Student: The target is a CENP-V/GFA domain-containing protein from Pseudomonadota: MPDIKGSCRCGKVTYSSSADPVFAGVCHCTTCQKSTGSAFATVVAVPTASVTVTGTTKRFDDVGDSGNPTHRNFCPECGSTVTQSADVMEGITMIGVGTLSDPSWVKPAMQIYCDSALPWAKIAELQGFPKMPG

The starting nanobody, numbered sequentially rather than by an antibody scheme, is: EVQLQASGGGLVQAGGSLRLSCAASGSFTLIFTMAWYRQSPGKERELVAKSFGVLKKYADSVKGRFTISNDAAKNTVDLQMNSLKPEDTAVYYCNAFVIYRRDGLFKPEMVWGQGTQVTVSS

Predicted starting complex, target first:
Amino acid sequence: MPDIKGSCRCGKVTYSSSADPVFAGVCHCTTCQKSTGSAFATVVAVPTASVTVTGTTKRFDDVGDSGNPTHRNFCPECGSTVTQSADVMEGITMIGVGTLSDPSWVKPAMQIYCDSALPWAKIAELQGFPKMPG
Amino acid sequence: EVQLQASGGGLVQAGGSLRLSCAASGSFTLIFTMAWYRQSPGKERELVAKSFGVLKKYADSVKGRFTISNDAAKNTVDLQMNSLKPEDTAVYYCNAFVIYRRDGLFKPEMVWGQGTQVTVSS
């Protein structure tokens, strides 16, 4: 079972989860591109009840490309987003894979918002959807 | 494996109401969406309403008359159908887009329930 723990860039905010992840995926939407400053976001999702966060975070409330309210919790000292949530996924906390102490076990199930993907950034052989799946 | 169980159909007079319910069960780690589709004889299956948490989408023909609601704790989706018309007569199917885990991998899958007949008499 993967060991779910990680931190912000400066180490002042840490987290752990007592549960296995319920999902891993890639999102190419423009909100994810801008909020990460990257070609796409890669996240793992765990039950919120399983997550323990230590340290002080600040929250930024946003709206994703689907119109879904989202919430980013970041370290105010270094700016790293540590955890995220979305109203459409109640009871689920999302973790950017780059903040994990060991992200080597992560295997995304799919990539979404491929219509917004940079041409060079689509992931070969990963099931993709133009926007939200379904 | 994931199963969807639909219930609540039946015969009703025009102007009446029905409530459909759909429950998901089985070995899934996450449900992204739940939806209701319908199919009249000789026609293609069409979306009626889709729920993605707080976000809802409706076919134009049912806006203002039908309401989709979900209960994430129970993994259910309901369709409240008011002001029913004979044109709403169809087999109604629930649908879910789920993630399950198999062989250590996350697998996305579109799952369909059994249909439930709704008949609206004039």

Tutor: All structures and effects on binding here are computed predictions, not measurements.

Student: Which way does binding move with V54T, L105V and F106W in the binder?

Tutor: Sharply downward, in the prediction. Originally, binder V54 rests against target D87, L105 against target K107, and F106 against target P21 to A24 and A109. The variant has no reliable placement, so contacts cannot explain the loss. The start remains the working design.

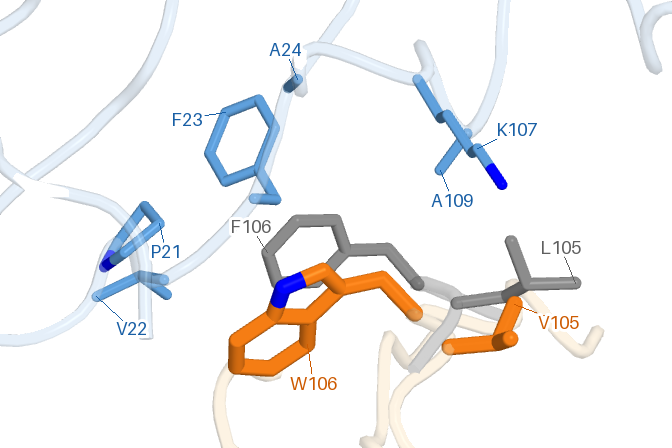
F106W and L105V are shown near target P21 to A24, K107 and A109, with old side chains gray, new ones orange and target residues blue. Throughout, dashed lines are the polar contacts of just the one model drawn; a bond that most other predictions lack is treated as absent in the text.

Student: Is the variant with T33N, F106D and P108L an improvement?

Tutor: No, it is a large predicted step backward. Binder T33 and P108 only graze the target, whereas F106 covers a mostly nonpolar patch. Burying a charged aspartate there is probably costly, though the variant's position is uncertain.

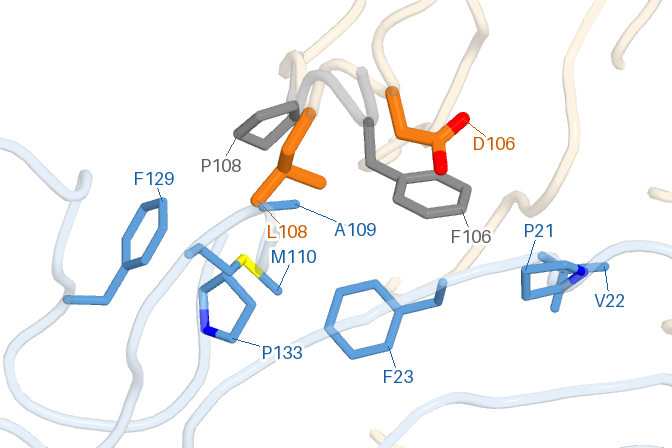
F106D and P108L are overlaid on the earlier pose, near target V22, F23, A109 and M110.

Student: Assess whether L30F, V54T and F106W damage binding.

Tutor: They don't; predicted binding improves greatly, and this becomes the working design. Binder F30 keeps leucine's contacts with target F23, M89 and I92 and adds V22. T54 trades target D87 for E90 and makes a backbone-to-backbone hydrogen bond with target V88. W106 holds the old patch, reaches target W105 and hydrogen-bonds to the target's V22 backbone. Binder P108 also settles against target A109.

Larger rings plausibly cover this nonpolar surface better, and tryptophan offers an NH donor that phenylalanine lacks. Yet the first variant also contains V54T and F106W, so the result depends on position 30, position 105 or both.

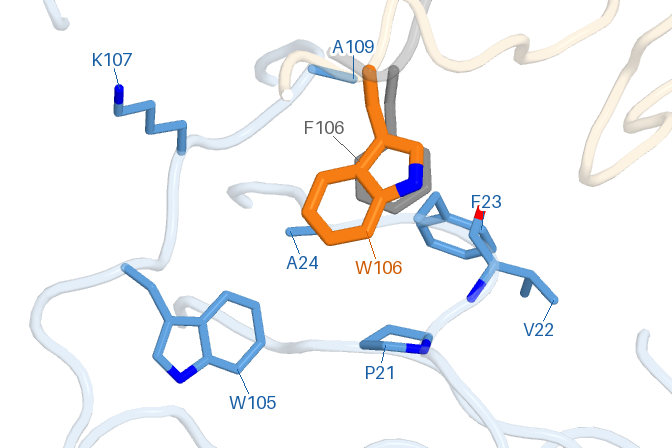
F106W is shown with target P21 to A24, W105, K107 and A109.

Student: Suppose I introduce F32Y, T33S and R101A. What happens?

Tutor: Predicted binding falls steeply. Binder F32 lies against target F23, M110 and P133, while T33 and R101 make little contact. Tyrosine's hydroxyl may be unwelcome among those nonpolar groups, but there is no dependable structure to check.

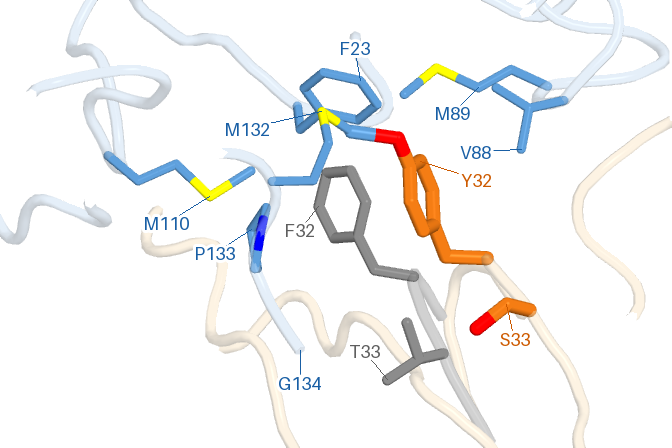
F32Y and T33S are shown near target F23, M89, M110 and P133.

Student: Label F32I, K50R and I99A together as a gain, a loss or neutral.

Tutor: A large predicted loss, with no clear placement. Binder F32 and I99 both meet target F23, and K50 hydrogen-bonds to the backbone of the target's last residue, G134. Smaller side chains could leave target F23 poorly covered, and arginine keeps lysine's charge but changes its geometry.

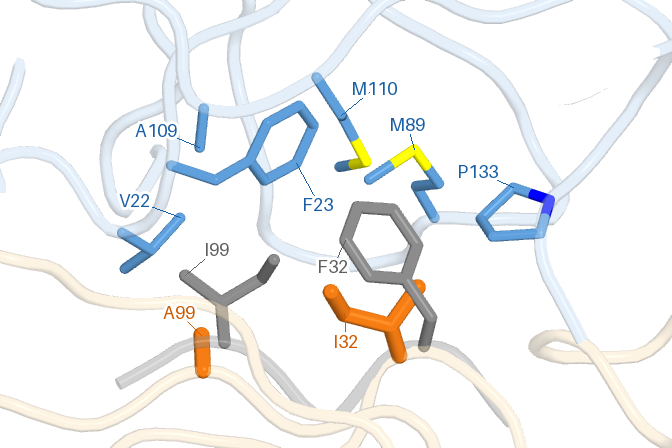
F32I and I99A are shown near target F23, M110 and P133.

Student: True or false: the T33P, F97M, L105P variant binds less tightly than the working design.

Tutor: True, far less tightly in the prediction. Binder F97 normally sits against target M110, F129, P133 and G134. Methionine lacks its flat face, and the prolines may distort their loops, though the new contacts are unresolved.

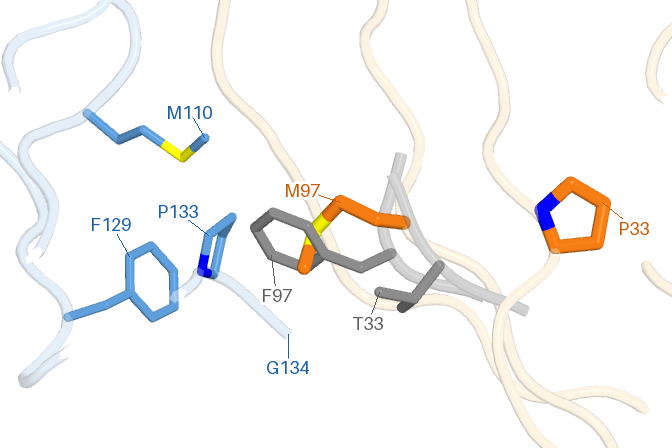
F97M and T33P are overlaid on the earlier pose, beside target M110, F129, P133 and G134.

Student: Where does binding go with F32M, W106F and M110D?

Tutor: Downward, as modelled. Binder M32 keeps phenylalanine's partners, but F106 loses target W105, A109 and the hydrogen bond to V22. The binder's own M110 touches target G134, whereas D110 has no lasting contact. This fits a useful role for tryptophan without isolating it.

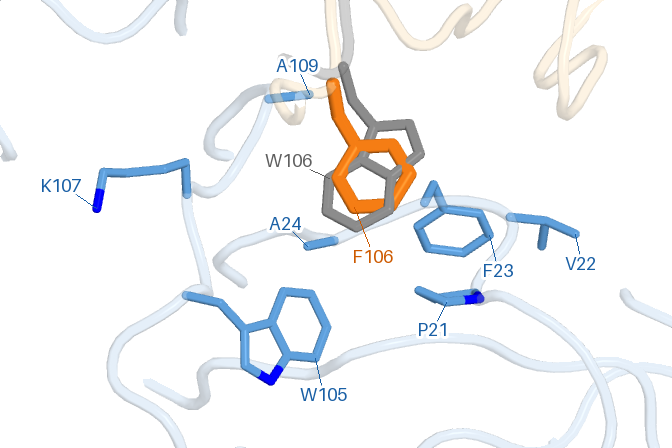
W106F is shown with target P21 to A24, W105 and A109.

Student: Do T29V, G53S and L105T improve on the working design?

Tutor: No, they are a major computed setback. Binder T29 hydrogen-bonds to the target's V22 backbone, and valine has a similar shape but no hydroxyl. Crowding target V88 with G53S, or weakening the contact with target K107 through L105T, could also matter. No convincing arrangement emerges to settle it.

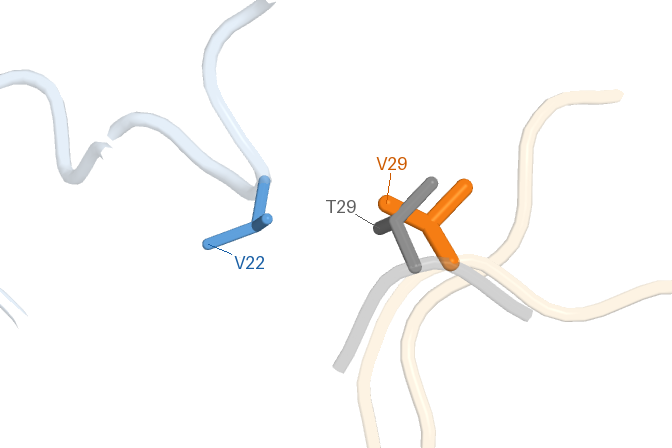
T29V is overlaid on the earlier pose, beside target V22.

Student: Do T29N, F30P and T54S harm binding?

Tutor: They do; predicted binding suffers badly, and the binder's position becomes uncertain. Proline removes the ring lying against target V22, F23, M89 and I92 and restricts the backbone. That might also upset the neighboring hydrogen bond to target V22, where asparagine now replaces threonine.

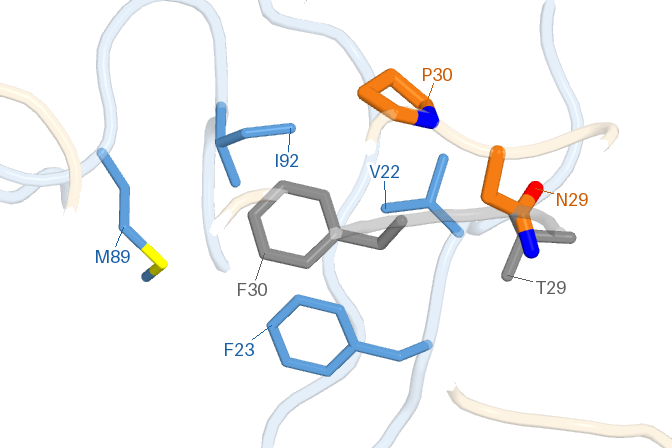
F30P and T29N are overlaid on the earlier pose, near target V22, F23, M89 and I92.

Student: What happens if I introduce L55K, K57T and R102E?

Tutor: Predicted binding increases, and this becomes the working design. Binder L55 only brushes target N68 and V88, and K55 does likewise while also grazing target S66. Positions 57 and 102 have no steady contact before or after. Binder P108 gains target M110, but the contacts hardly explain the improvement.

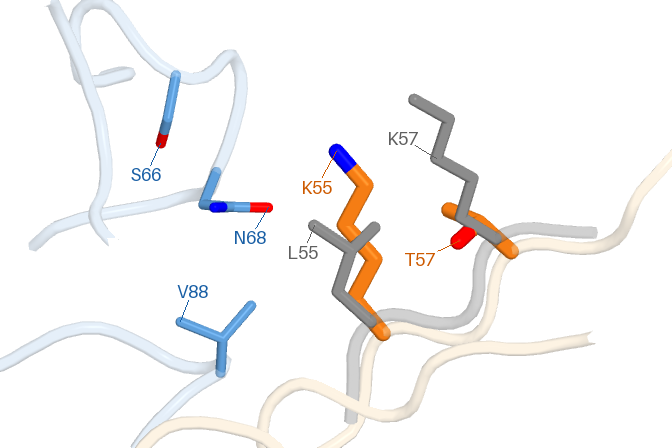
L55K and K57T are shown with target S66, N68 and V88.

Student: Gain, loss or neutral for T29Y, F30L and L105N?

Tutor: A heavy predicted loss, without a trustworthy structure. Tyrosine may be too bulky to reproduce threonine's bond to target V22, and asparagine is a polar replacement for the leucine against target K107. Binder L30 is compatible with the starting interface, so that reversion seems an incomplete explanation.

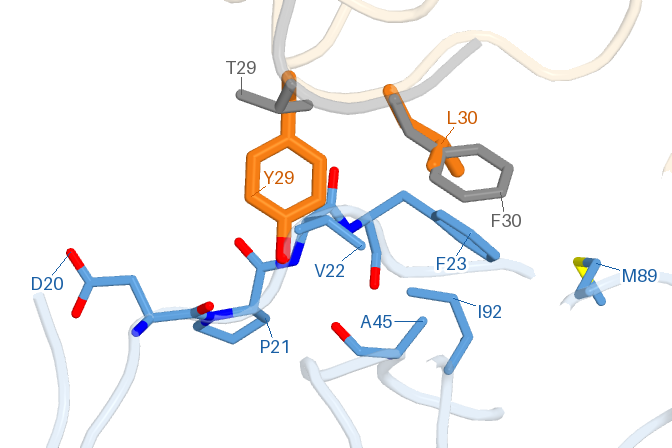
F30L and T29Y are overlaid on the earlier pose, near target V22, F23, M89 and I92.

Student: True or false: I99L, R101E and K107N weaken binding.

Tutor: True, and greatly, by prediction. Binder L99 keeps target F23 but trades target M110 for A109. E101 loses arginine's contact with target M1, and N107 loses a faint touch on target A109. Elsewhere, binder T29 stops nestling against target V22, K50 loses its bond to target G134, and W106 leaves target W105, suggesting a wider loosening.

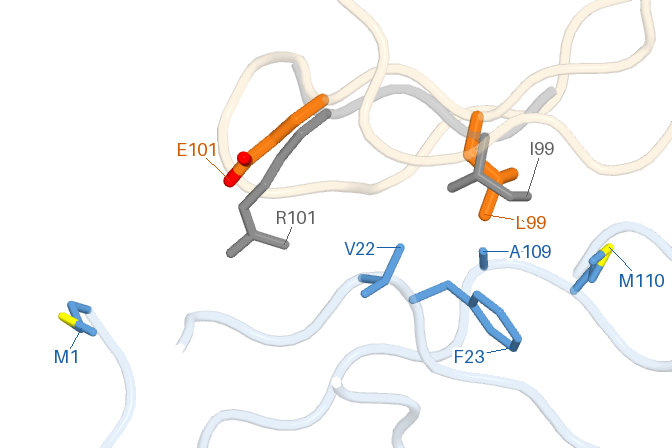
I99L and R101E are shown with target M1, F23, A109 and M110.

Student: In which direction do T54K, K55Y and K107V move binding?

Tutor: Downward, in the prediction. Binder K54 touches target D87 and E90 but lacks the backbone bond to V88. Y55 makes fuller contact than lysine, with target D87 and V88, while V107 has no steady partner. The added contact may not repay the lost hydrogen bond.

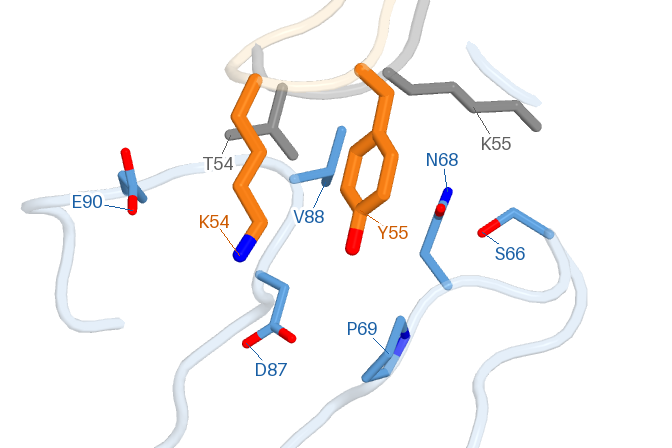
T54K and K55Y are shown near target N68, D87, V88 and E90.

Student: Is the F32H, F97L, P108G variant an improvement?

Tutor: No, predicted binding is much poorer. All three original residues meet target M110. A more polar ring, a smaller side chain and a flexible glycine could undo that nonpolar cluster, although the variant cannot be placed with confidence.

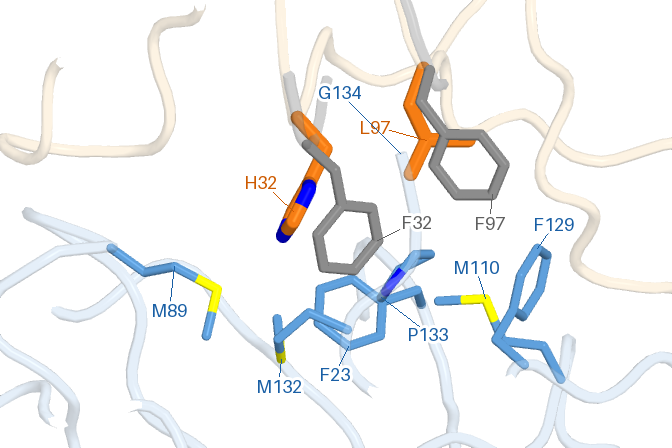
F32H and F97L are overlaid on the earlier pose, near target F23, M110, F129 and P133.

Student: Assess whether F52V, T54S and F97H damage binding.

Tutor: They do; modelled binding suffers severely, and the binder shifts. Its residue 52 leaves target V88, M89 and M132 for P21 and W105, and S54 bonds to target W105 instead of V88. H97 moves from the patch around target F129 to D20 and V22. Binder T29 and K50 lose their hydrogen bonds. Both phenylalanines may help hold the original orientation.

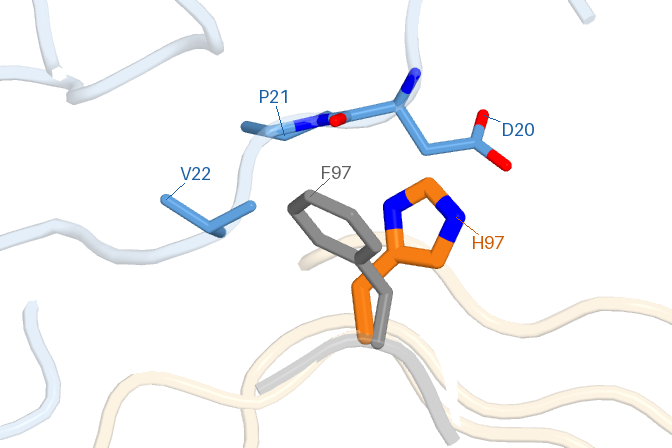
F97H is shown near target D20, P21 and V22, with the old binder overlaid on the new pose.

Student: Suppose I make F30H, G53S and P108T. What follows?

Tutor: Expected binding drops a long way, with no settled arrangement. Histidine is aromatic but more polar than phenylalanine, so it may suit target V22, F23, M89 and I92 poorly. Replacing glycine and proline could also reshape the loops.

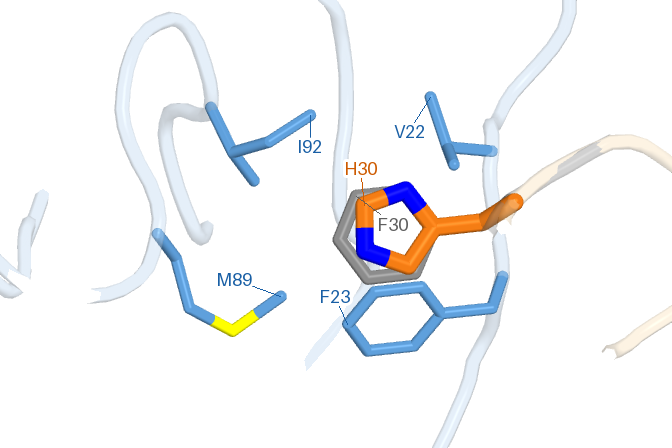
F30H is shown with target V22, F23, M89 and I92.

Student: How would you label F52I, G53L and K55W: gain, loss or neutral?

Tutor: A large computed loss. Binder I52 keeps only target M132, L53 takes over target V88 and M89, and W55 leans on target S66 and N68. Binder T33 gains a hydrogen bond to target P133, but T54 loses its backbone bond to target V88, F97 loses target G134, and P108 loses target M110. Bulk at 53 may displace the loop.

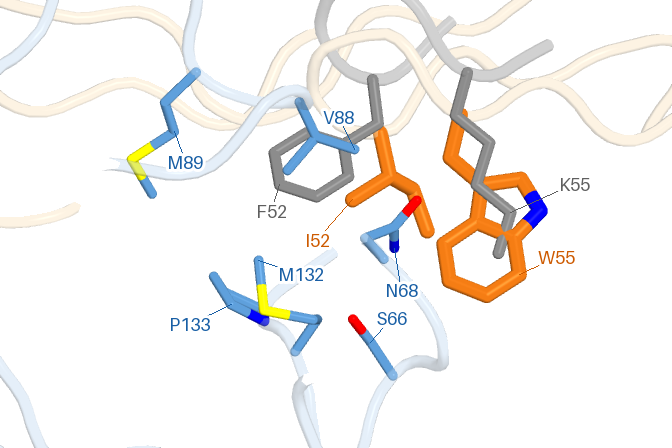
F52I and K55W are shown near target S66, N68, V88, M89 and M132.

Student: Which design is best overall?

Tutor: The one carrying L30F, V54T and F106W plus L55K, K57T and R102E. It has a confidently modelled interface and is predicted to bind far better than the start: EVQLQASGGGLVQAGGSLRLSCAASGSFTFIFTMAWYRQSPGKERELVAKSFGTKKTYADSVKGRFTISNDAAKNTVDLQMNSLKPEDTAVYYCNAFVIYREDGLWKPEMVWGQGTQVTVSS

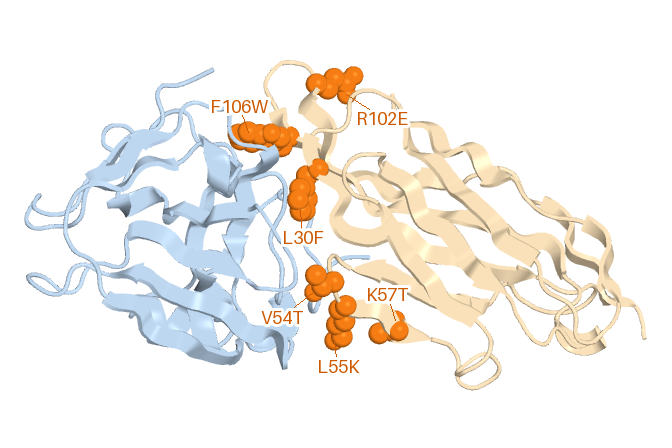
The final complex shows the target in pale blue and the binder in pale orange, with side chains that differ from the start as orange spheres.

Student: What does this target want from a binder?

Tutor: The predictions favor aromatic side chains on its nonpolar patches: binder F30 and W106 around target V22 and F23, F32 against target F23 and M110, F52 on target V88, M89 and M132, and F97 by target F129 and P133. Binder I99, L105, P108 and M110 add nonpolar support. They also favor hydrogen bonds to the target's backbone, from binder T29 and W106 to V22, K50 to G134, and T54 to V88. Polar or charged residues are accommodated at binder positions 55, 57 and 102.

They disfavor shrinking the aromatic residues or making them more polar, enlarging binder G53, and replacing binder T29, L105 or P108. Since the substitutions always come in groups, each single-position preference remains an inference.